The target is a DUF488 domain-containing protein from the Terrabacteria group: MAHIQLKRVYTAAQREDGVRVLVDRLWPRGVVKGDGRVSCWLKEVAPTHELRRTFHRDHDFAAFARNYRTELSEREEAKEALRQLCALAKTVERVTLVFASKDEQHNNAVVLRNVLFKTCHL

The starting binder is a nanobody: QVQLVESGGGLVQAGDSLRLSCAASGRTGSIFAMGWFRQAPGKERERVASILWLVGRIDYADSVKGRFTISRDNAKRTLYLQMNTLKPEDTAVYYCAAKDLSLDKYWGQGTQVTVSS

The site centers on a helical stretch of the target, E80 to T91, with strand residue V19 and loop residues C40, L42 and V92 nearby. Numbering runs sequentially along each chain, without an antibody scheme. At the start, binder F32 (CDR1) rests on target A87, L88 and T91. In CDR2, L52 meets T91, L54 meets C40, L42 and Q84, and V55 meets C40 and L88. In CDR3, L101 lies against R83 and Q84, and L103 against K90.

All structures and all judgments of binding here are computed, not measured. Each candidate is compared with the template, the best design so far, and its mutations are kept only if it improves on it.

## Candidate 1

What does F32V/L54F do to the strength of the complex?

Result: It greatly weakens it, by prediction. No reliable pose emerges. Shrinking the side chain on target A87, L88 and T91 while enlarging the one beside C40 may spoil the fit, but the two effects cannot be separated.

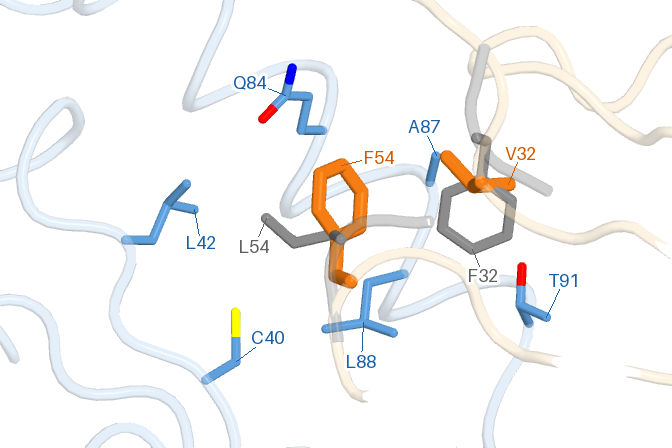
F32V/L54F, with old side chains gray, new ones orange, and target residues, including C40, Q84, L88 and T91, blue. Throughout, dashed lines are the polar contacts of just the one model drawn; only those that persist from model to model count as bonds in the text.

## Candidate 2

Is the L52D/L101N version a better binder than the template?

Result: No, it is predicted to be far poorer. The complex cannot be modelled confidently. Leucines that covered target T91, R83 and Q84 become short and polar, plausibly sacrificing nonpolar contact at either position.

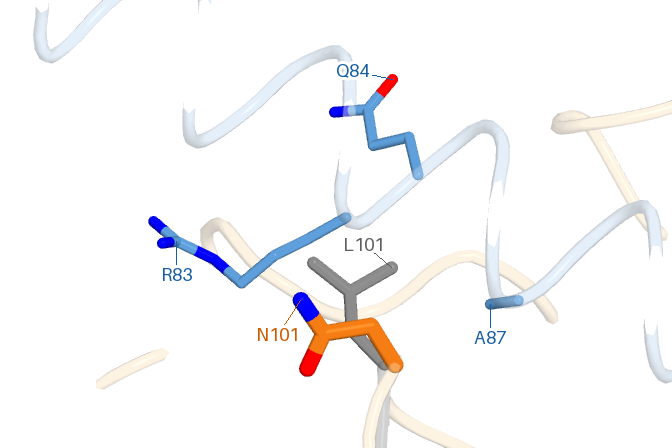
L101N laid onto the template's pose, near target R83, Q84 and A87.

## Candidate 3

Could L54Q cost the binder some of its grip?

Result: Yes, the predicted grip loosens. Glutamine hydrogen-bonds to target Q84 but gives up leucine's packing against C40, L42 and Q84. The bond apparently does not repay that loss.

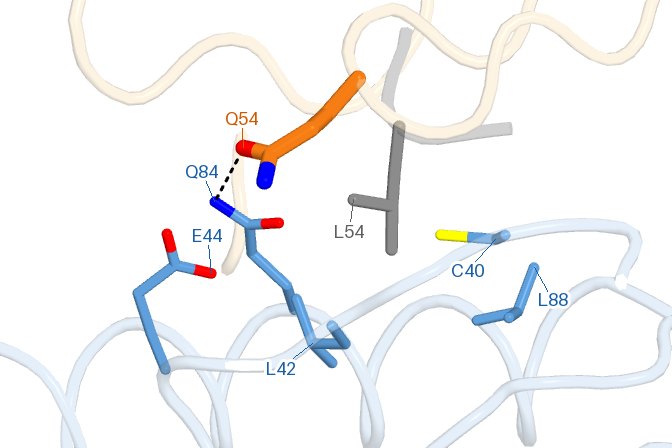
L54Q near target C40, L42 and Q84.

## Candidate 4

What's the likely effect of V55I/S102D?

Result: A predicted gain in binding, making this the template. Isoleucine keeps valine's contacts with target C40 and L88 and reaches V19 too. Aspartate forms a salt bridge with target R83, where serine had no lasting partner, although binder R27 now sits near that same positive charge. Either mutation, or both, may supply the gain.

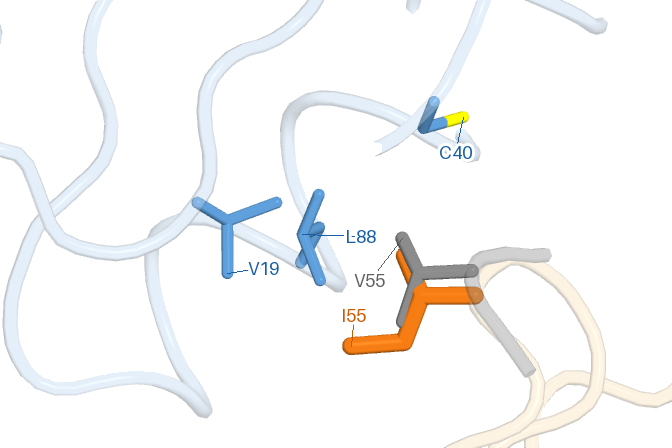
V55I near target V19, C40 and L88.

## Candidate 5

Would one anticipate F32L to bind less well than the template?

Result: Yes, weaker binding is predicted. Leucine retains target A87 and T91 but loses L88, and binder L52 shifts from T91 to L88. A flat ring may fit here better than a branched chain.

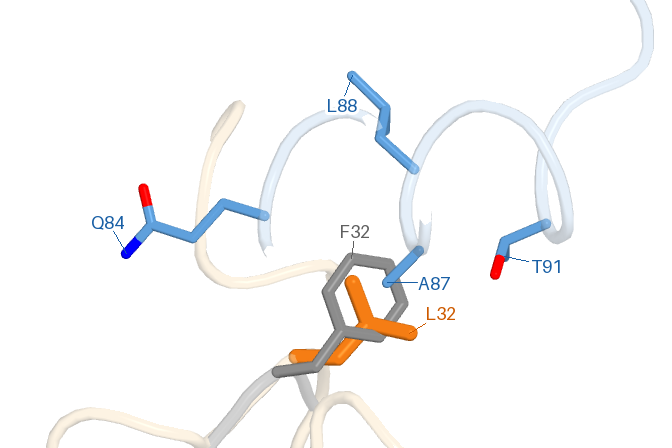
F32L near target A87, L88 and T91.

## Candidate 6

What does L54S do to the strength of the complex?

Result: It weakens the modelled complex. In this template, leucine lies against target C40 and Q84. Serine only grazes Q84, and binder L52 leaves T91. Serine seems too short and polar for the spot.

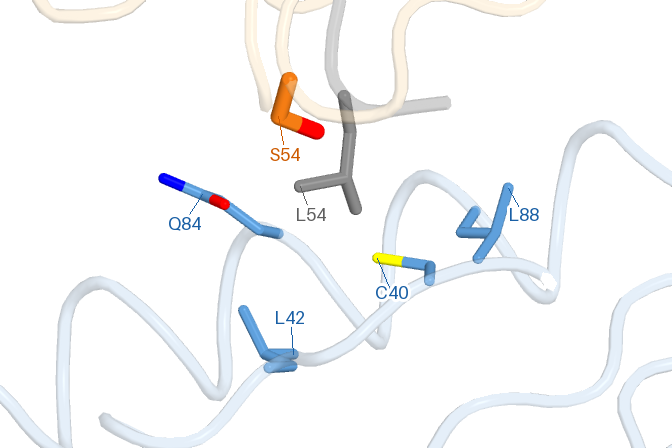
L54S near target C40 and Q84.

## Candidate 7

Does L101W/D102S make a better binder than the template?

Result: No, a much poorer one is predicted, with no dependable pose. Serine removes the charge that paired with target R83, and tryptophan may crowd R83 and Q84. The starting design docks with S102, which casts suspicion on tryptophan without isolating it.

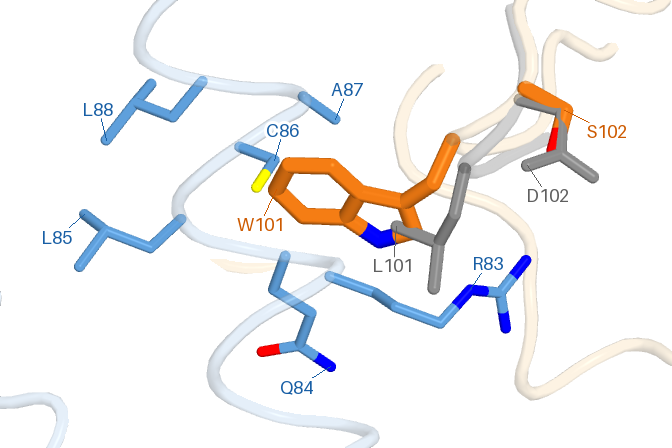
L101W/D102S laid onto the template's pose, near target R83, Q84 and A87.

## Candidate 8

Could L54A loosen the binder's grip?

Result: Yes, the computed grip loosens. Alanine loses target C40 and scarcely reaches Q84, while binder L52 again leaves T91. Being nonpolar is apparently not enough without leucine's reach.

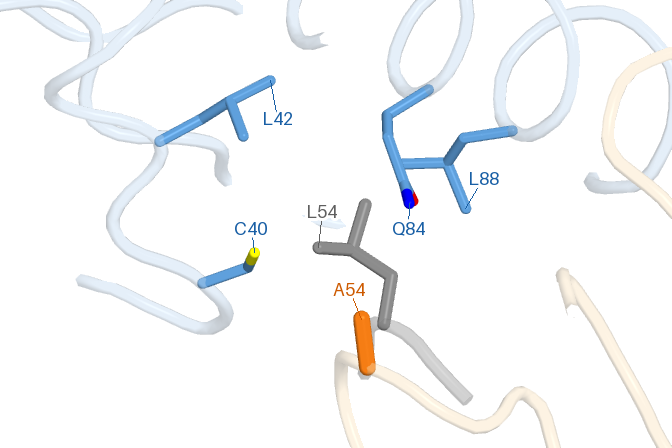
L54A near target C40 and Q84.

## Candidate 9

What's the likely effect of F32N/R57Y?

Result: A large predicted loss in binding. The binder finds no convincing pose. The pair removes both the ring on target A87, L88 and T91 and the arginine that, in the template, forms a salt bridge with target E93. Their shares in the loss are unknown.

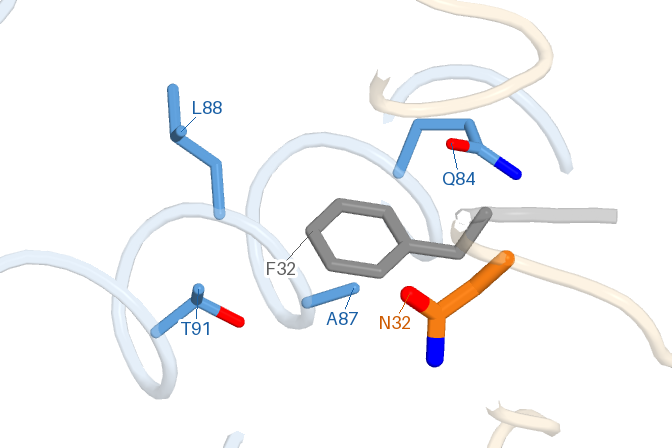
F32N near target A87, L88 and T91.

## Candidate 10

Would one anticipate weaker binding from L52M/R57K?

Result: No, comparable binding is predicted, and the template stays. Methionine keeps target T91 and adds V92, while lysine fails to maintain the salt bridge with E93. The changes may cancel, or both may matter little.

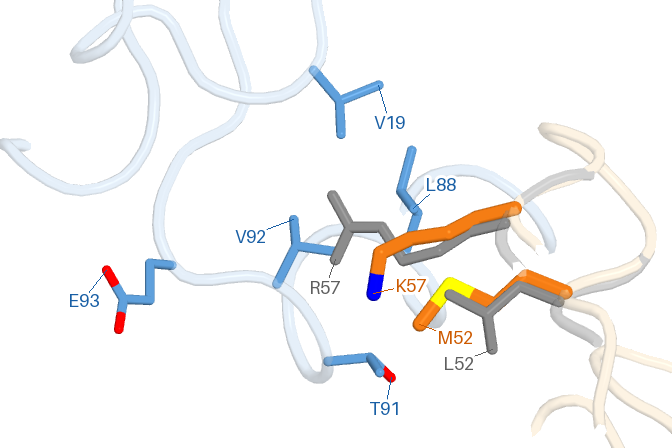
L52M/R57K near target T91, V92 and E93.

## Candidate 11

What does L54V do to the strength of the complex?

Result: It is predicted to weaken it. Valine still touches target Q84 but misses C40, and binder L52 loses T91. Every single substitution here so far forfeits C40, suggesting that leucine's length and greasy tip both count.

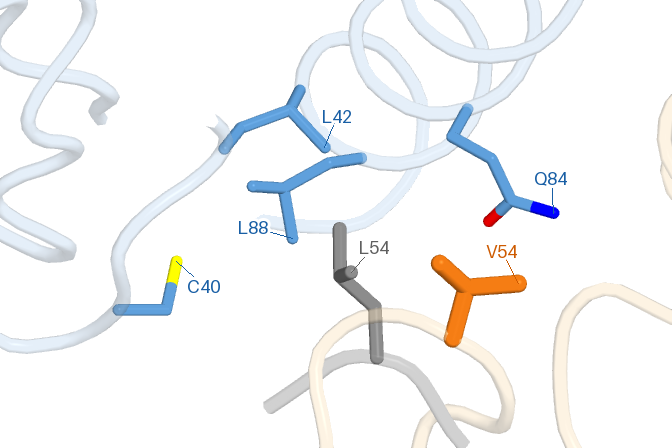
L54V near target C40 and Q84.

## Candidate 12

Is the I31L version the better binder?

Result: No, the two are predicted to be on par. Neither side chain holds a steady contact with the target. Binder R27 moves away from target R83, without evident benefit.

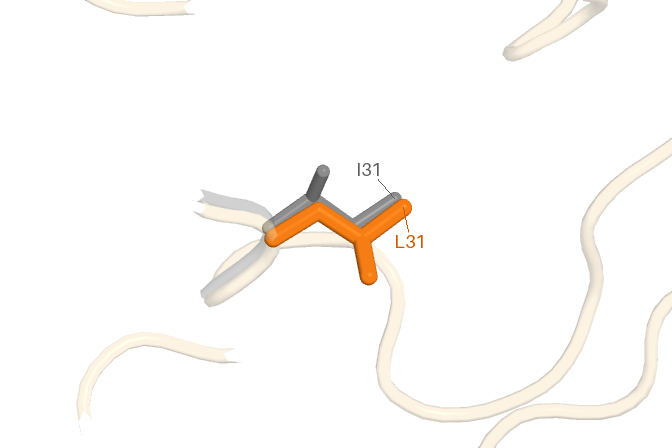
I31L, with no target residue close enough to draw.

## Candidate 13

Could F32H cost the binder some grip?

Result: No, the predicted grip tightens, and this becomes the template. Histidine stays against target A87 and trades packing on L88 and T91 for a hydrogen bond to T91. It probably suits this spot by remaining a flat ring while offering threonine's hydroxyl a partner.

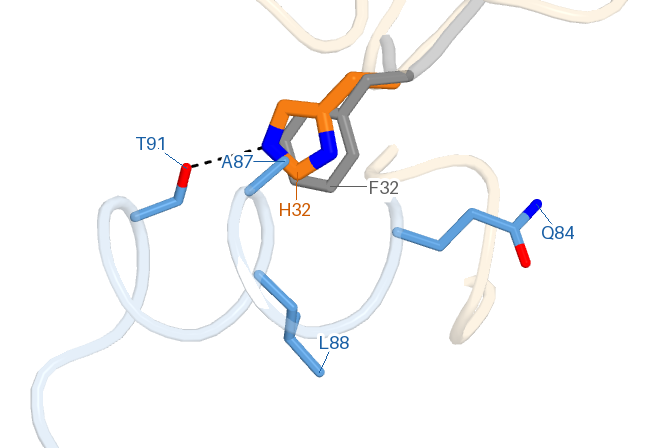
F32H near target A87, L88 and T91.

## Candidate 14

What's the likely effect of L54A/L103F?

Result: A large loss in predicted binding, with no trustworthy pose. L54A already hurt an earlier template by itself. A ring replacing the leucine against target K90 may add to the damage, but L103F is never tested alone.

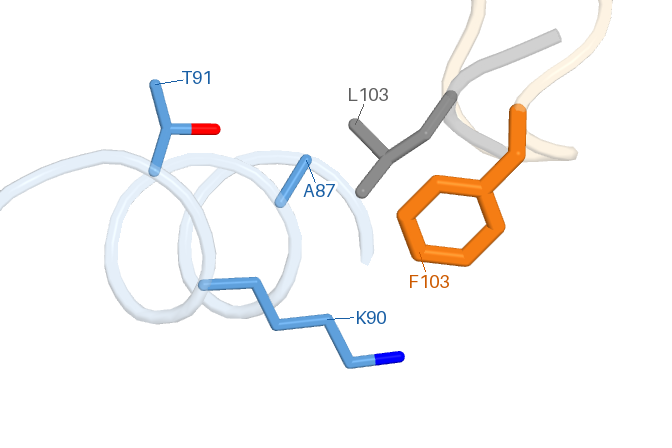
L103F laid onto the template's pose, near target A87, K90 and T91.

## Candidate 15

Would one anticipate H32R to bind less well than the template?

Result: Yes, the prediction is weaker binding. Arginine keeps the hydrogen bond to target T91 but loses A87. Elsewhere, binder R27 pairs with target E80, and the backbone at G29 and I31 bonds to Q84. Yet binder L52, I55 and L103 lose T91, C40 and K90, respectively. The new polar contacts seem a poor exchange for that packing.

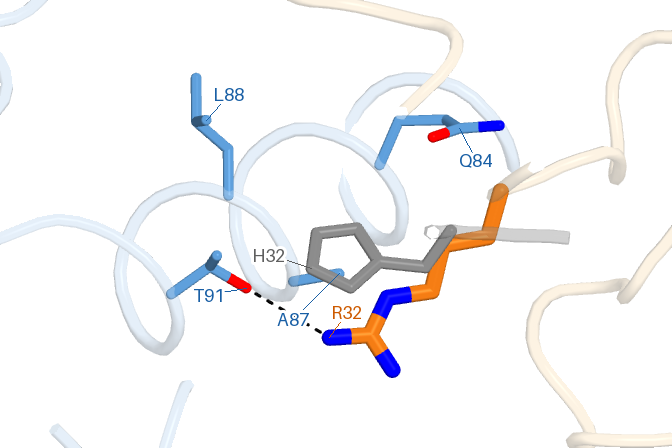
H32R near target Q84, A87 and T91.

## Candidate 16

What does L101H do to the strength of the complex?

Result: Nothing notable is predicted, so leucine stays. Histidine preserves packing on target R83 and Q84 and also touches and hydrogen-bonds to E80. Binder R27 gains a salt bridge with E80, but D102 loses its own with R83, perhaps evening things out.

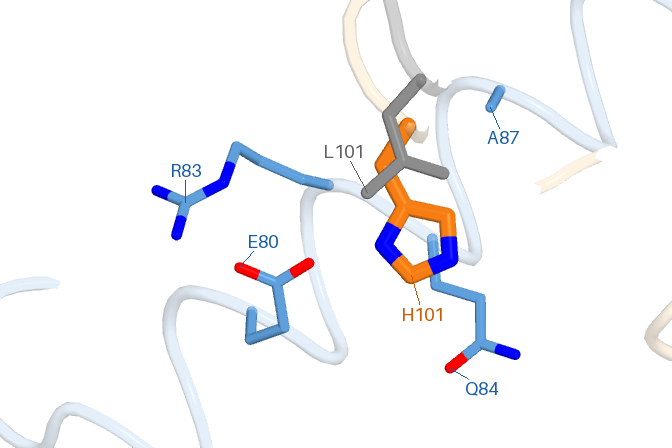
L101H near target E80, R83 and Q84.

## Candidate 17

Does H32Q give a better binder than the template?

Result: No, it is predicted to be far poorer. Glutamine reproduces histidine's contact with target A87 and its bond to T91. Binder I31 gains a backbone bond to Q84, while L103 loses K90. These contacts do not explain so large a drop, though the missing ring may matter.

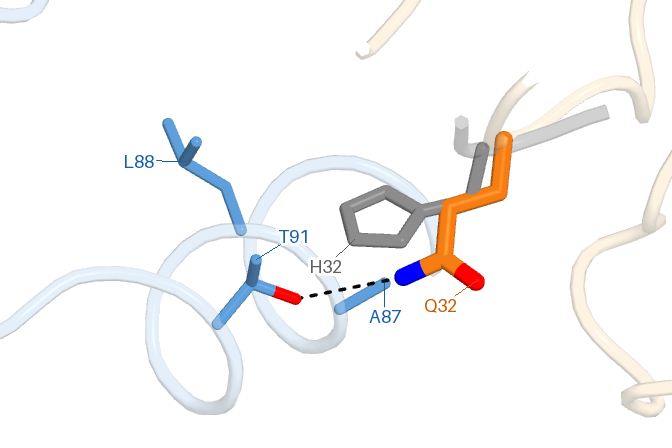
H32Q near target A87, L88 and T91.

## Candidate 18

Could G29F loosen the binder's grip?

Result: No, the modelled grip tightens, giving a new template. Glycine only brushed target E80, and phenylalanine has no steady target contact, but neighboring binder S30 now hydrogen-bonds to E80. Replacing flexible glycine may settle CDR1 into a helpful shape.

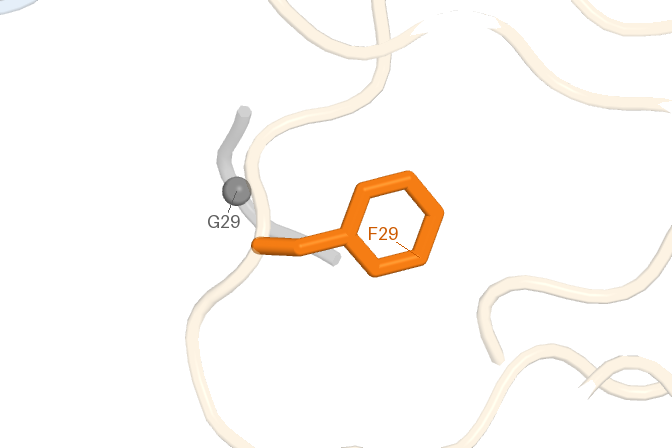
G29F, with the old binder laid onto the new pose and no target residue close enough to draw.

## Candidate 19

What's the likely effect of L52K?

Result: A large predicted loss in binding. Leucine sat against target T91, whereas lysine only skims L88, T91 and V92. Binder H32 and L103 pick up packing on T91, apparently without compensating. A charge is probably costly beside this largely nonpolar patch.

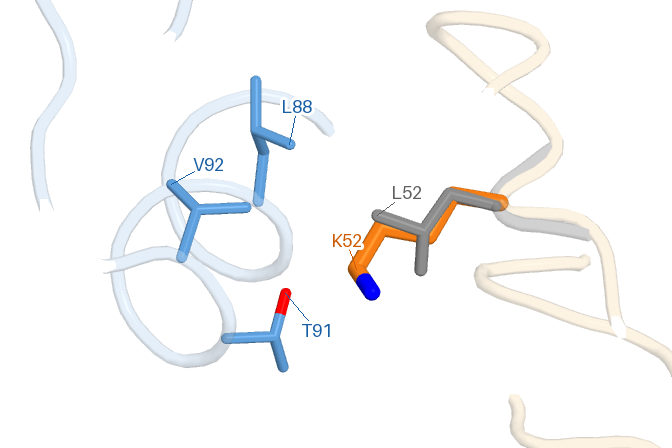
L52K near target L88, T91 and V92.

## What the predictions favor

The best design is candidate 18, carrying G29F/F32H/V55I/S102D. Its interface is modelled with confidence, and it is predicted to bind far better than the start.

Its sequence is: QVQLVESGGGLVQAGDSLRLSCAASGRTFSIHAMGWFRQAPGKERERVASILWLIGRIDYADSVKGRFTISRDNAKRTLYLQMNTLKPEDTAVYYCAAKDLDLDKYWGQGTQVTVSS

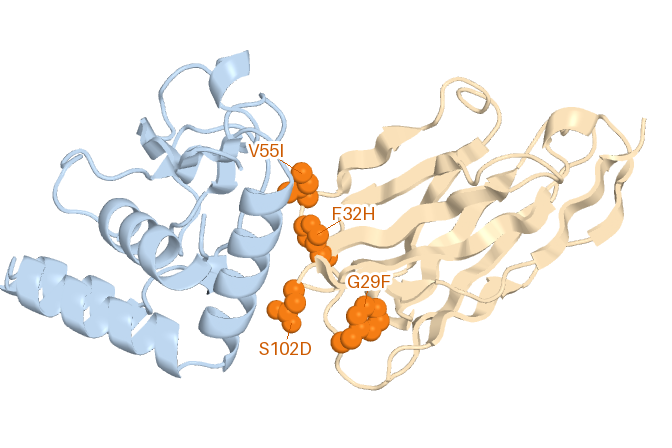
The final complex, with the target pale blue, the binder pale orange, and side chains that differ from the start as orange spheres.

The predictions favor medium-sized nonpolar side chains in CDR2: L54 on target C40 and Q84, I55 on V19, C40 and L88, and L52 on T91, where methionine is tolerated alongside R57K. At binder position 32 they favor a ring, best of all histidine, which touches target A87 and bonds to T91. In CDR3, leucine or histidine at 101 covers target R83 and Q84, and L103 meets K90.

Polar contacts complete the interface: binder D102, whose benefit is not separated from that of I55, pairs with target R83, and binder S30 bonds to target E80 once F29 is present.

The changes to avoid, by these predictions, are shorter or polar residues at binder position 54, lysine at 52, and loss of the ring at 32, even when the hydrogen bond survives. Bulky aromatics at 54, 101 and 103 are also suspect, though they appear only in paired mutations.